Side-Chain Changes in an Antibody Fv Modelled Against Bacterial Thioredoxin

The target was bacterial thioredoxin, a small protein that reduces disulfide bonds through a pair of cysteines. Its site comprised the tryptophan-bearing loop beside those cysteines and neighboring loops and helices.

Target sequence: MPASDTPLDVNATDFDDIIQQASVPVLVDFWASWCGPCQAAAPEVAKLAKSNAGKALVLKVNTEQQQALAARYGVRSIPFFAVFKNGQIHWQQAGLMSAAQLNQALHS

Starting Fv: VH: EVTLKESGPALVKPTQTLTLTCTFSGFSLSDPEVAVGWIRQPPGKALEWLANIFWIDKKLYNPSLKNRLTISKDTSKNQVVLTMTNMDPVDTATYYCARLYRLIFDVWGQGTMVTVSS VL: DIQMTQSPSSLSASVGDRVTITCLASEDIGFMLAWYQQKPGKAPKLLIYAAEDLESGVPSRFSGSGSGTDYTLTISSLQPEDFATYYCQQYFSSSYTFGGGTKVEIK

Backbone model:
């Protein structure tokens, strides 16, 4: 992955490839640029990516650009977070989360 | 308990600027999950969204009214102010402020009727 | 802008009737739809968010459904206090829009 210490913006094709092939946990942040709570989450998601470089992947999915992907995972509010392990969803939560809360979910 | 109350003039003349204040309690705009928005409703007509303001001073405006609207906040006073320029009789409506919680209007003020006439 | 087309604009119904109101979005809004109830002279009240989730304190006779562009509010057994105007509203985009409203009246 080109930037393992930062969140990666992905489209549906890259999302699917990463989720199926990743040997580490993957945290996904479903967001939109106009969303105030998503703006508050962005620095927490960045902290998560930096502290987990080499140990986990952090992806960002823009819901306005990737509607079908968001619908597939039942995203009905943003920000929405999901943790994938071995290609399958392990944990999910809507609403603002701190880096500490996301890290706990990532490694649970 | 969350409450919001609109205040401002009941009567405005055409071309004047309307200034409305939303005073709220039970929450703070320092909370990233809340925001305040404004919605209006002409007598007997549908609701029309006007503007939202978030904790980080991010502002969203109805595109058809964007050049007439200004929204601002004073977090320490628990107030949000809406200004609408160049008022016209078609702008006669009840104006509501409402709390957004996770982007949804969950608590509304009682509304204030603004009449625009000569 | 995402246009929200609500139908019917009005309907007459009796207590106990099943009432269905539809809301069509001009593009896919990903379940990010709310329903509001408004009684005469009162502010709107949130009923449903995320297309189908009931707000706290809302009676179970209210339900929401739909996906993509097509959404429905259903009242399974209409009560006297349900005679009101109902609005849908999308919050998928940065430009919030409401439907035109559906007035539910006593038959």
């Amino acid at each position: 992955m080109p930037a393992s210490d930062t969140p990666l913006d992905v489209n549906a094709t890259d999302f699917d490839d990463i989720i199926q092939q990743a040997s580490v946990p993957v945290l996904v942040d479903f967001w939109a640029s106009w969303c105030g709570p998503c703006q508050a989450a962005a620095p927490e998601v960045a902290k998560l990516a930096k502290s987990n470089a080499g140990k986990a992947l952090v992806l960002k999915v823009n819901t306005e650009q990737q509607q079908a992907l968001a619908a597939r995972y039942g995203v009905r509010s943003i920000p929405f977070f999901a943790v994938f392990k071995n290609g399958q969803i392990h944990w999910q939560q809507a609403g603002l989360m701190s880096a500490a809360q996301l890290n706990q979910a990532l490694h649970s | 308990e969350v409450t919001l109350k609109e205040s401002g003039p009941a009567l405005v003349k055409p071309t004047q600027t309307l200034t409305l204040t939303c005073t709220f309690s039970g929450f703070s705009l320092s909370d990233p999950e809340v925001a305040v928005g404004w919605i209006r409703q002409p007598p007997g007509k549908a609701l029309e969204w006007l503007a939202n303001i978030f904790w980080i001073d991010k502002k969203l405006y109805n595109p058809s009214l964007k050049n007439r609207l200004t929204i601002s906040k004073d977090t320490s006073k628990n107030q949000v102010v809406l200004t609408m320029t160049n008022m016209d009789p078609v702008d006669t409506a009840t104006y509501y402020c409402a709390r957004l919680y996770r982007l949804i209007f969950d608590v509304w003020g009682q509304g204030t009727m603004v009449t625009v006439s000569s | 802008d995402i246009q929200m087309t609500q139908s019917p604009s009005s309907l007459s119904a009796s207590v106990g009737d099943r009432v269905t109101i539809t809301c069509l979005a001009s593009e896919d809004i990903g379940f990010m739809l709310a329903w509001y109830q408004q009684k005469p002279g009162k502010a709107p009240k949130l009923l449903i968010y995320a297309a189908e989730d009931l707000e706290s304190g809302v009676p179970s006779r209210f339900s929401g459904s739909g996906s993509g562009t097509d959404y429905t509010l259903t009242i399974s057994s209409l009560q006297p206090e349900d005679f009101a105007t109902y609005y849908c509203q999308q919050y998928f985009s940065s430009s919030y829009t409401f439907g035109g409203g559906t007035k539910v009246e006593i038959k």

Residues are numbered sequentially along each chain, with H: and L: marking the binder's heavy and light chains and no prefix marking the target. The site offered nonpolar surface at W34, P37, I78 and L96, and polar side chains at T63, E64, Q67 and R76. All structures and outcomes were computed, and none was measured. Each mutant was compared with the baseline, the best design up to that point.

1. The change L:Y96->K replaced a CDR-L3 tyrosine that lay against W34. It was computed to be favorable and entered the baseline. The lysine only grazed W34, and H:W55 lost its hydrogen bond to the G36 backbone, so the contacts did not explain the gain.

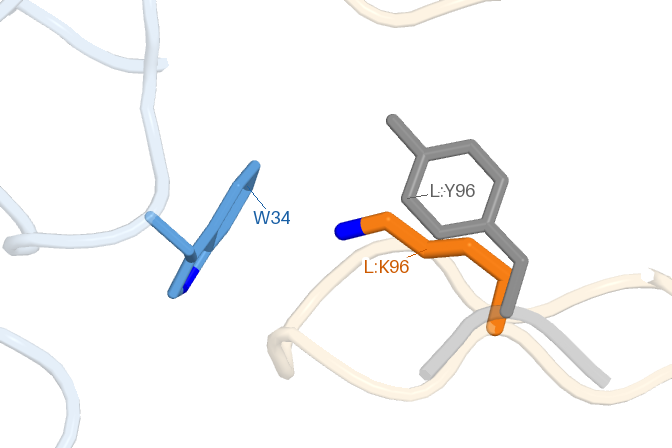
L:Y96->K beside W34, with the old side chain in gray, the new one in orange and target residues in blue. Only one of the repeated predictions is pictured each time, with dashes for its possible hydrogen bonds; a bond that most other predictions lack is treated as absent in the text.

2. In the same loop, L:F92->Y added a hydroxyl to a ring that rested on T63, E64 and Q67. The modelled interface deteriorated sharply, and phenylalanine was kept. No reliable binding arrangement emerged; possibly the hydroxyl found neither room nor a hydrogen-bond partner.

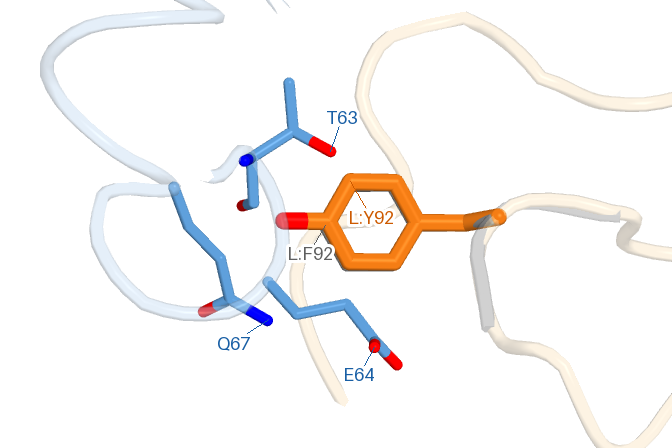
L:F92->Y laid onto the earlier design's pose, near T63, E64 and Q67.

3. L:F92->L exchanged that ring, with its contacts to T63, E64 and Q67, for a smaller, branched side chain. By the model, this mutant was far less likely to bind, and it was set aside. It could not be placed with confidence either, suggesting that the patch required phenylalanine's shape as well as its nonpolar character.

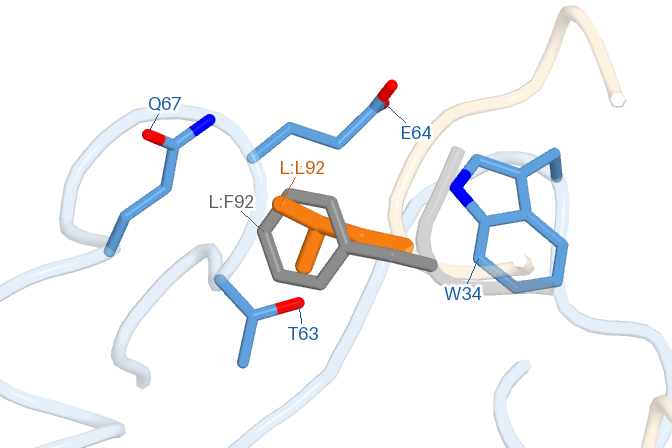
L:F92->L with W34, T63, E64 and Q67.

4. L:S94->W put a bulky indole in place of a CDR-L3 serine that touched W34. The modelled interaction became much weaker, and serine stayed. The predicted pose was uncertain, but crowding beside W34 was a plausible cause.

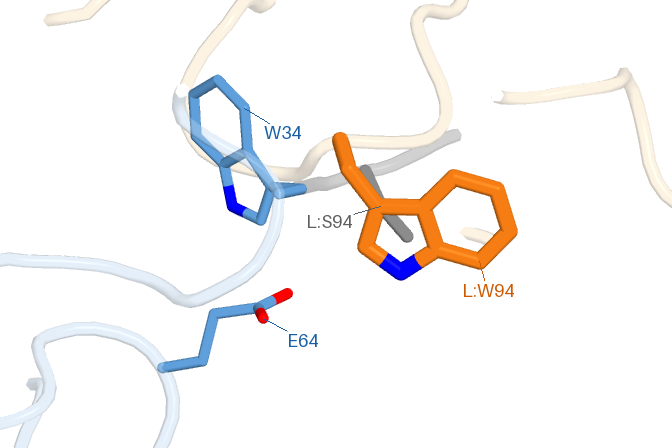
L:S94->W laid onto the earlier design's pose, near W34 and E64.

5. H:L60->I in CDR-H2 and L:S94->Y altered two residues that both contacted W34. The pair was computed to be highly unfavorable and was dropped. No dependable complex was obtained. A large ring at position L:94 may again have been too bulky, although the shifted branch at H:60 could also have contributed.

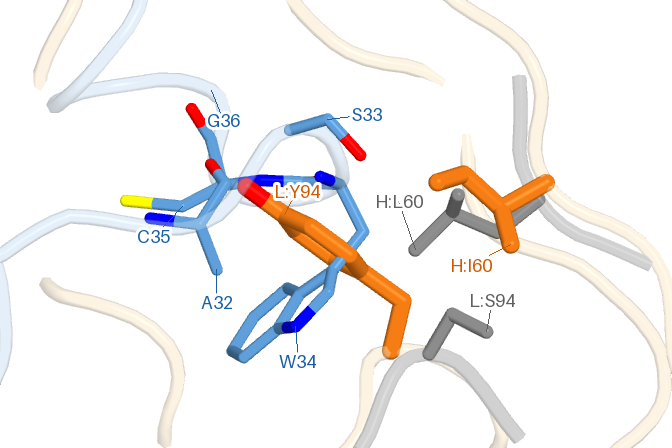
L:S94->Y and H:L60->I laid onto the earlier design's pose, near S33, W34, C35 and G36.

6. L:G30->I gave a side chain to a CDR-L1 position that only brushed V75 and R76. The modelled interface improved greatly, and this mutant became the baseline. The isoleucine settled against T63 and Q67, while H:K58 gained contact with W34. The branched hydrocarbon probably filled space that glycine had left empty, and it may also have stiffened the loop.

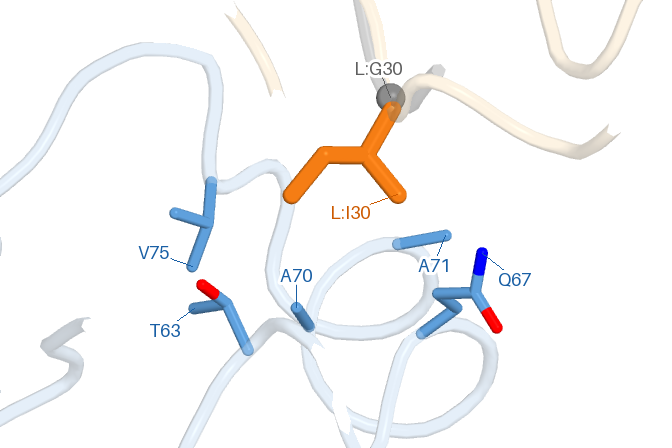
L:G30->I with T63, Q67, A70, A71 and V75.

7. H:F54->Y modified a CDR-H2 ring lying over G36 and P37, while L:S95->P replaced a CDR-L3 residue with no persistent target contact. Binding became much less likely in the model, so neither was retained. The tyrosine kept G36 but lost P37, H:L103 lost C35, and L:A50 no longer packed against R76. L:I30 did reach V75, and L:S93 formed a hydrogen bond to E64. Either the added hydroxyl or proline's backbone constraint could have shifted the fit.

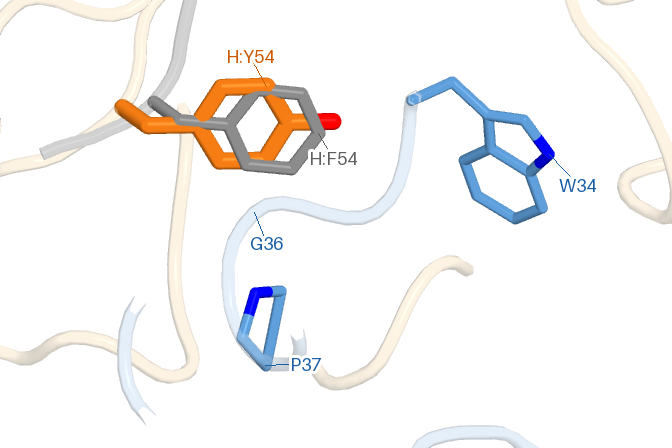
H:F54->Y with W34, G36 and P37.

8. H:I56->R replaced a CDR-H2 residue touching Q39, and L:F31->G removed a CDR-L1 ring resting on R76. The modelled interaction grew stronger, and both changes were carried forward. The arginine made no lasting contact, the glycine scarcely reached R76, and L:A50 ceased packing on R76. However, H:W55 regained its hydrogen bond to the G36 backbone, L:I30 met V75, and L:M32 met W34. The benefit thus seemed indirect and could not be assigned to either change alone.

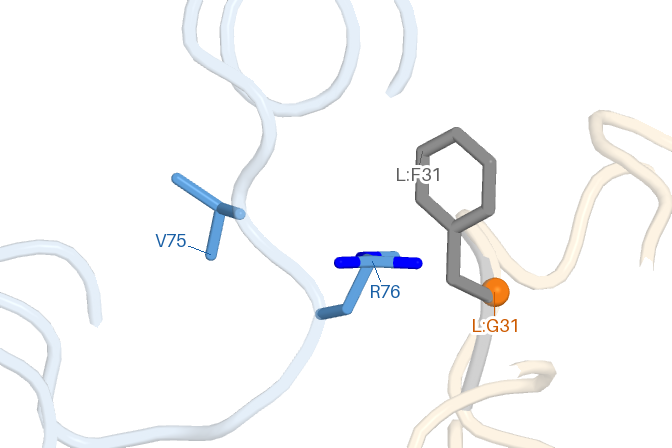
L:F31->G with V75 and R76.

9. H:L60->H and L:K96->L replaced two side chains that both lay against W34 in the current baseline. Together they were computed to be unfavorable, and the baseline stood. Both new residues touched W34, as did H:F54, and hydrogen bonds formed from the histidine to the W34 backbone and from L:Y91 to the R76 backbone. Yet H:L103 lost P37, and L:I30 lost T63 and V75. The lost packing may have outweighed the new bonds.

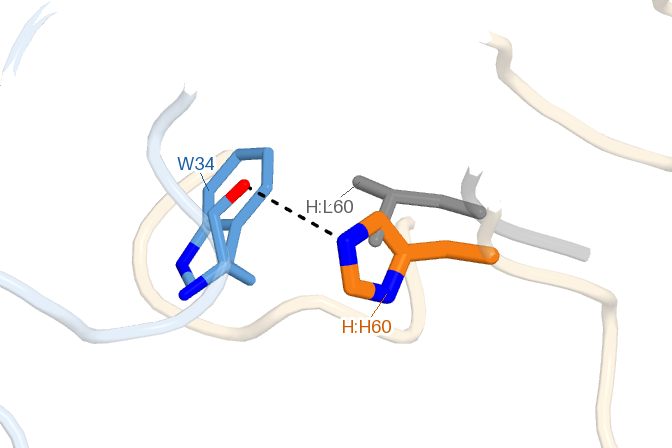
H:L60->H beside W34.

10. L:E27->G removed a CDR-L1 side chain in marginal contact with Q67. The modelled interaction was essentially unchanged, and glutamate was kept. Glycine made no steady contact, and L:I30 slipped from T63, apparently at little cost. The glutamate was probably peripheral to the interface.

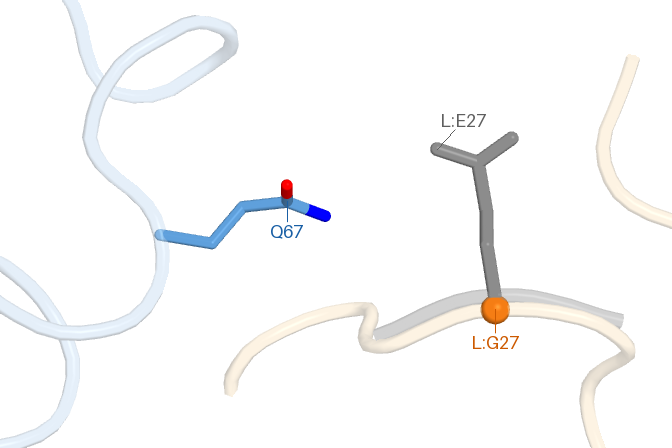
L:E27->G beside Q67.

11. L:M32->K introduced a charge where a CDR-L1 methionine sat among W34, R76 and I78. The modelled interface deteriorated severely, and the change was discarded. The model gave no trustworthy pose. Lysine was presumably ill suited to a partly nonpolar space next to the positive charge of R76.

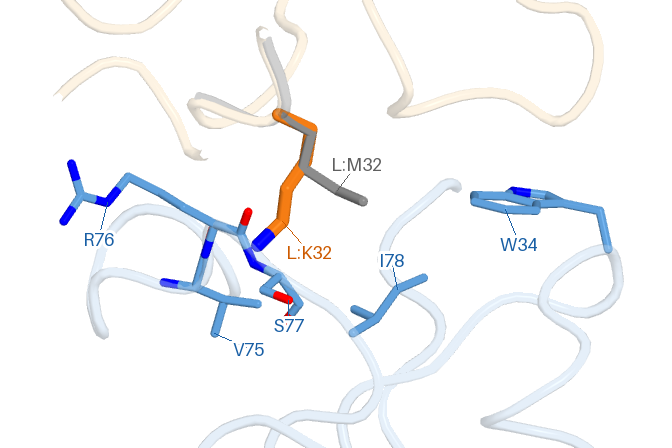
L:M32->K laid onto the earlier design's pose, near W34, V75, R76, S77 and I78.

12. L:K96->L, now made alone, replaced the lysine lying against W34. The mutant was less likely to bind, by the model, and was not adopted. Leucine had no stable target contact, L:M32 lost W34 and L:I30 lost T63, although L:Y91 hydrogen-bonded to the R76 backbone. Lysine's reach or its charge, which can suit an aromatic neighbor, may have helped to seat the light chain.

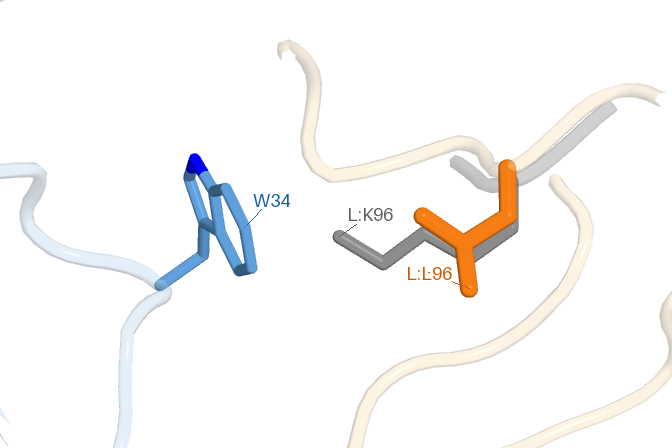
L:K96->L beside W34.

13. H:L103->W enlarged the CDR-H3 leucine nestled among W34, C35, P37 and I78, while L:S94->T added a methyl group to the serine touching W34. A much weaker modelled interaction followed, and neither change was kept. The complex could not be positioned reliably. Tryptophan may have overfilled the leucine's niche, but its effect was not separable from that of threonine.

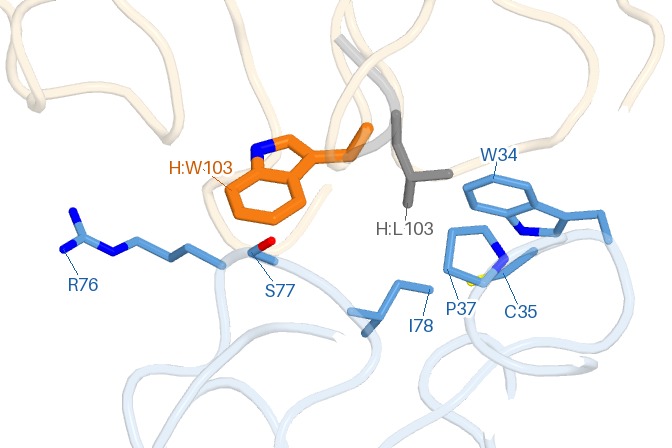
H:L103->W laid onto the earlier design's pose, near W34, C35, P37 and I78.

14. H:P32->V replaced a CDR-H1 proline contacting A40 and L96, and L:F92->L again removed the ring on T63, E64 and Q67. The combination was computed to be strongly unfavorable and was rejected. Valine held only A40, while leucine kept the backbone hydrogen bond to W34 but none of the ring's packing. L:D28 also lost its backbone hydrogen bond to Q67, and L:I30 left T63. Given mutant 3, the leucine may have sufficed to cause the decline.

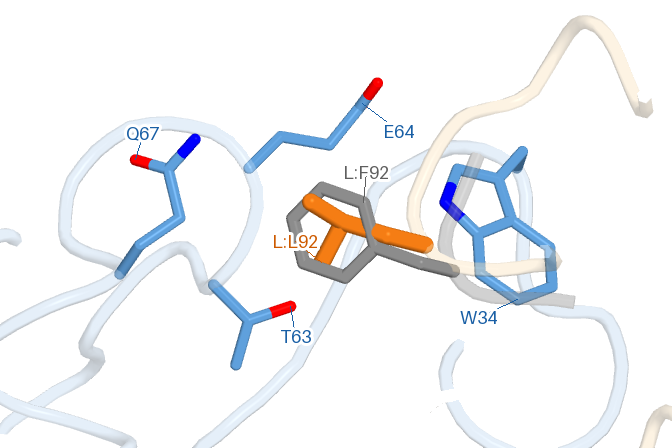
L:F92->L with W34, T63, E64 and Q67.

15. L:K96->G removed altogether the side chain that rested on W34. The modelled interaction weakened, and lysine remained. Glycine made no consistent contact, and packing was lost between H:L103 and P37, L:I30 and T63, and L:M32 and W34, although L:A50 and L:Y91 gained contacts with R76. Since tyrosine, leucine and glycine all trailed lysine, a long, flexible, cationic side chain appeared to suit this position.

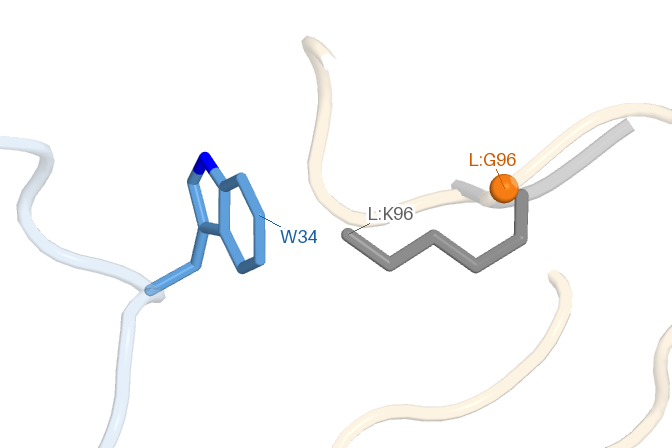
L:K96->G beside W34.

The best design overall was mutant 8, which carried L:Y96->K, L:G30->I, H:I56->R and L:F31->G. By the model it was far more likely to bind than the starting Fv, and its interface was predicted with confidence.

Final Fv: VH: EVTLKESGPALVKPTQTLTLTCTFSGFSLSDPEVAVGWIRQPPGKALEWLANIFWRDKKLYNPSLKNRLTISKDTSKNQVVLTMTNMDPVDTATYYCARLYRLIFDVWGQGTMVTVSS VL: DIQMTQSPSSLSASVGDRVTITCLASEDIIGMLAWYQQKPGKAPKLLIYAAEDLESGVPSRFSGSGSGTDYTLTISSLQPEDFATYYCQQYFSSSKTFGGGTKVEIK

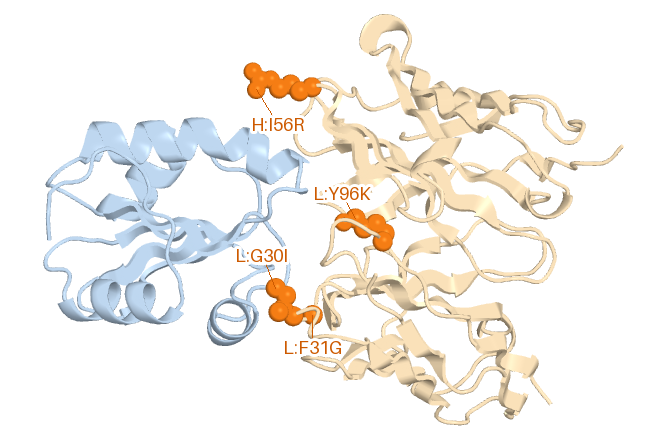
The whole final complex, with the target in pale blue, the binder in pale orange and side chains differing from the start as orange spheres.

The predictions favored a binder that surrounded W34, using leucines at H:60 and H:103, lysines at H:58 and L:96, an uncharged methionine at L:32 and a small serine at L:94. The patch around T63 and Q67 favored phenylalanine at L:92 and a branched nonpolar residue at L:30. Around these, H:F54 covered G36 and P37, H:W55 hydrogen-bonded to G36, H:P32 met A40 and L96, and L:E52 formed a salt bridge with R76, though none of these four was varied alone. The model disfavored tyrosine or leucine at L:92, bulk at L:94, positive charge at L:32 and loss of the lysine at L:96. Enlarging H:L103 or H:F54 also appeared risky, although that evidence came only from paired changes.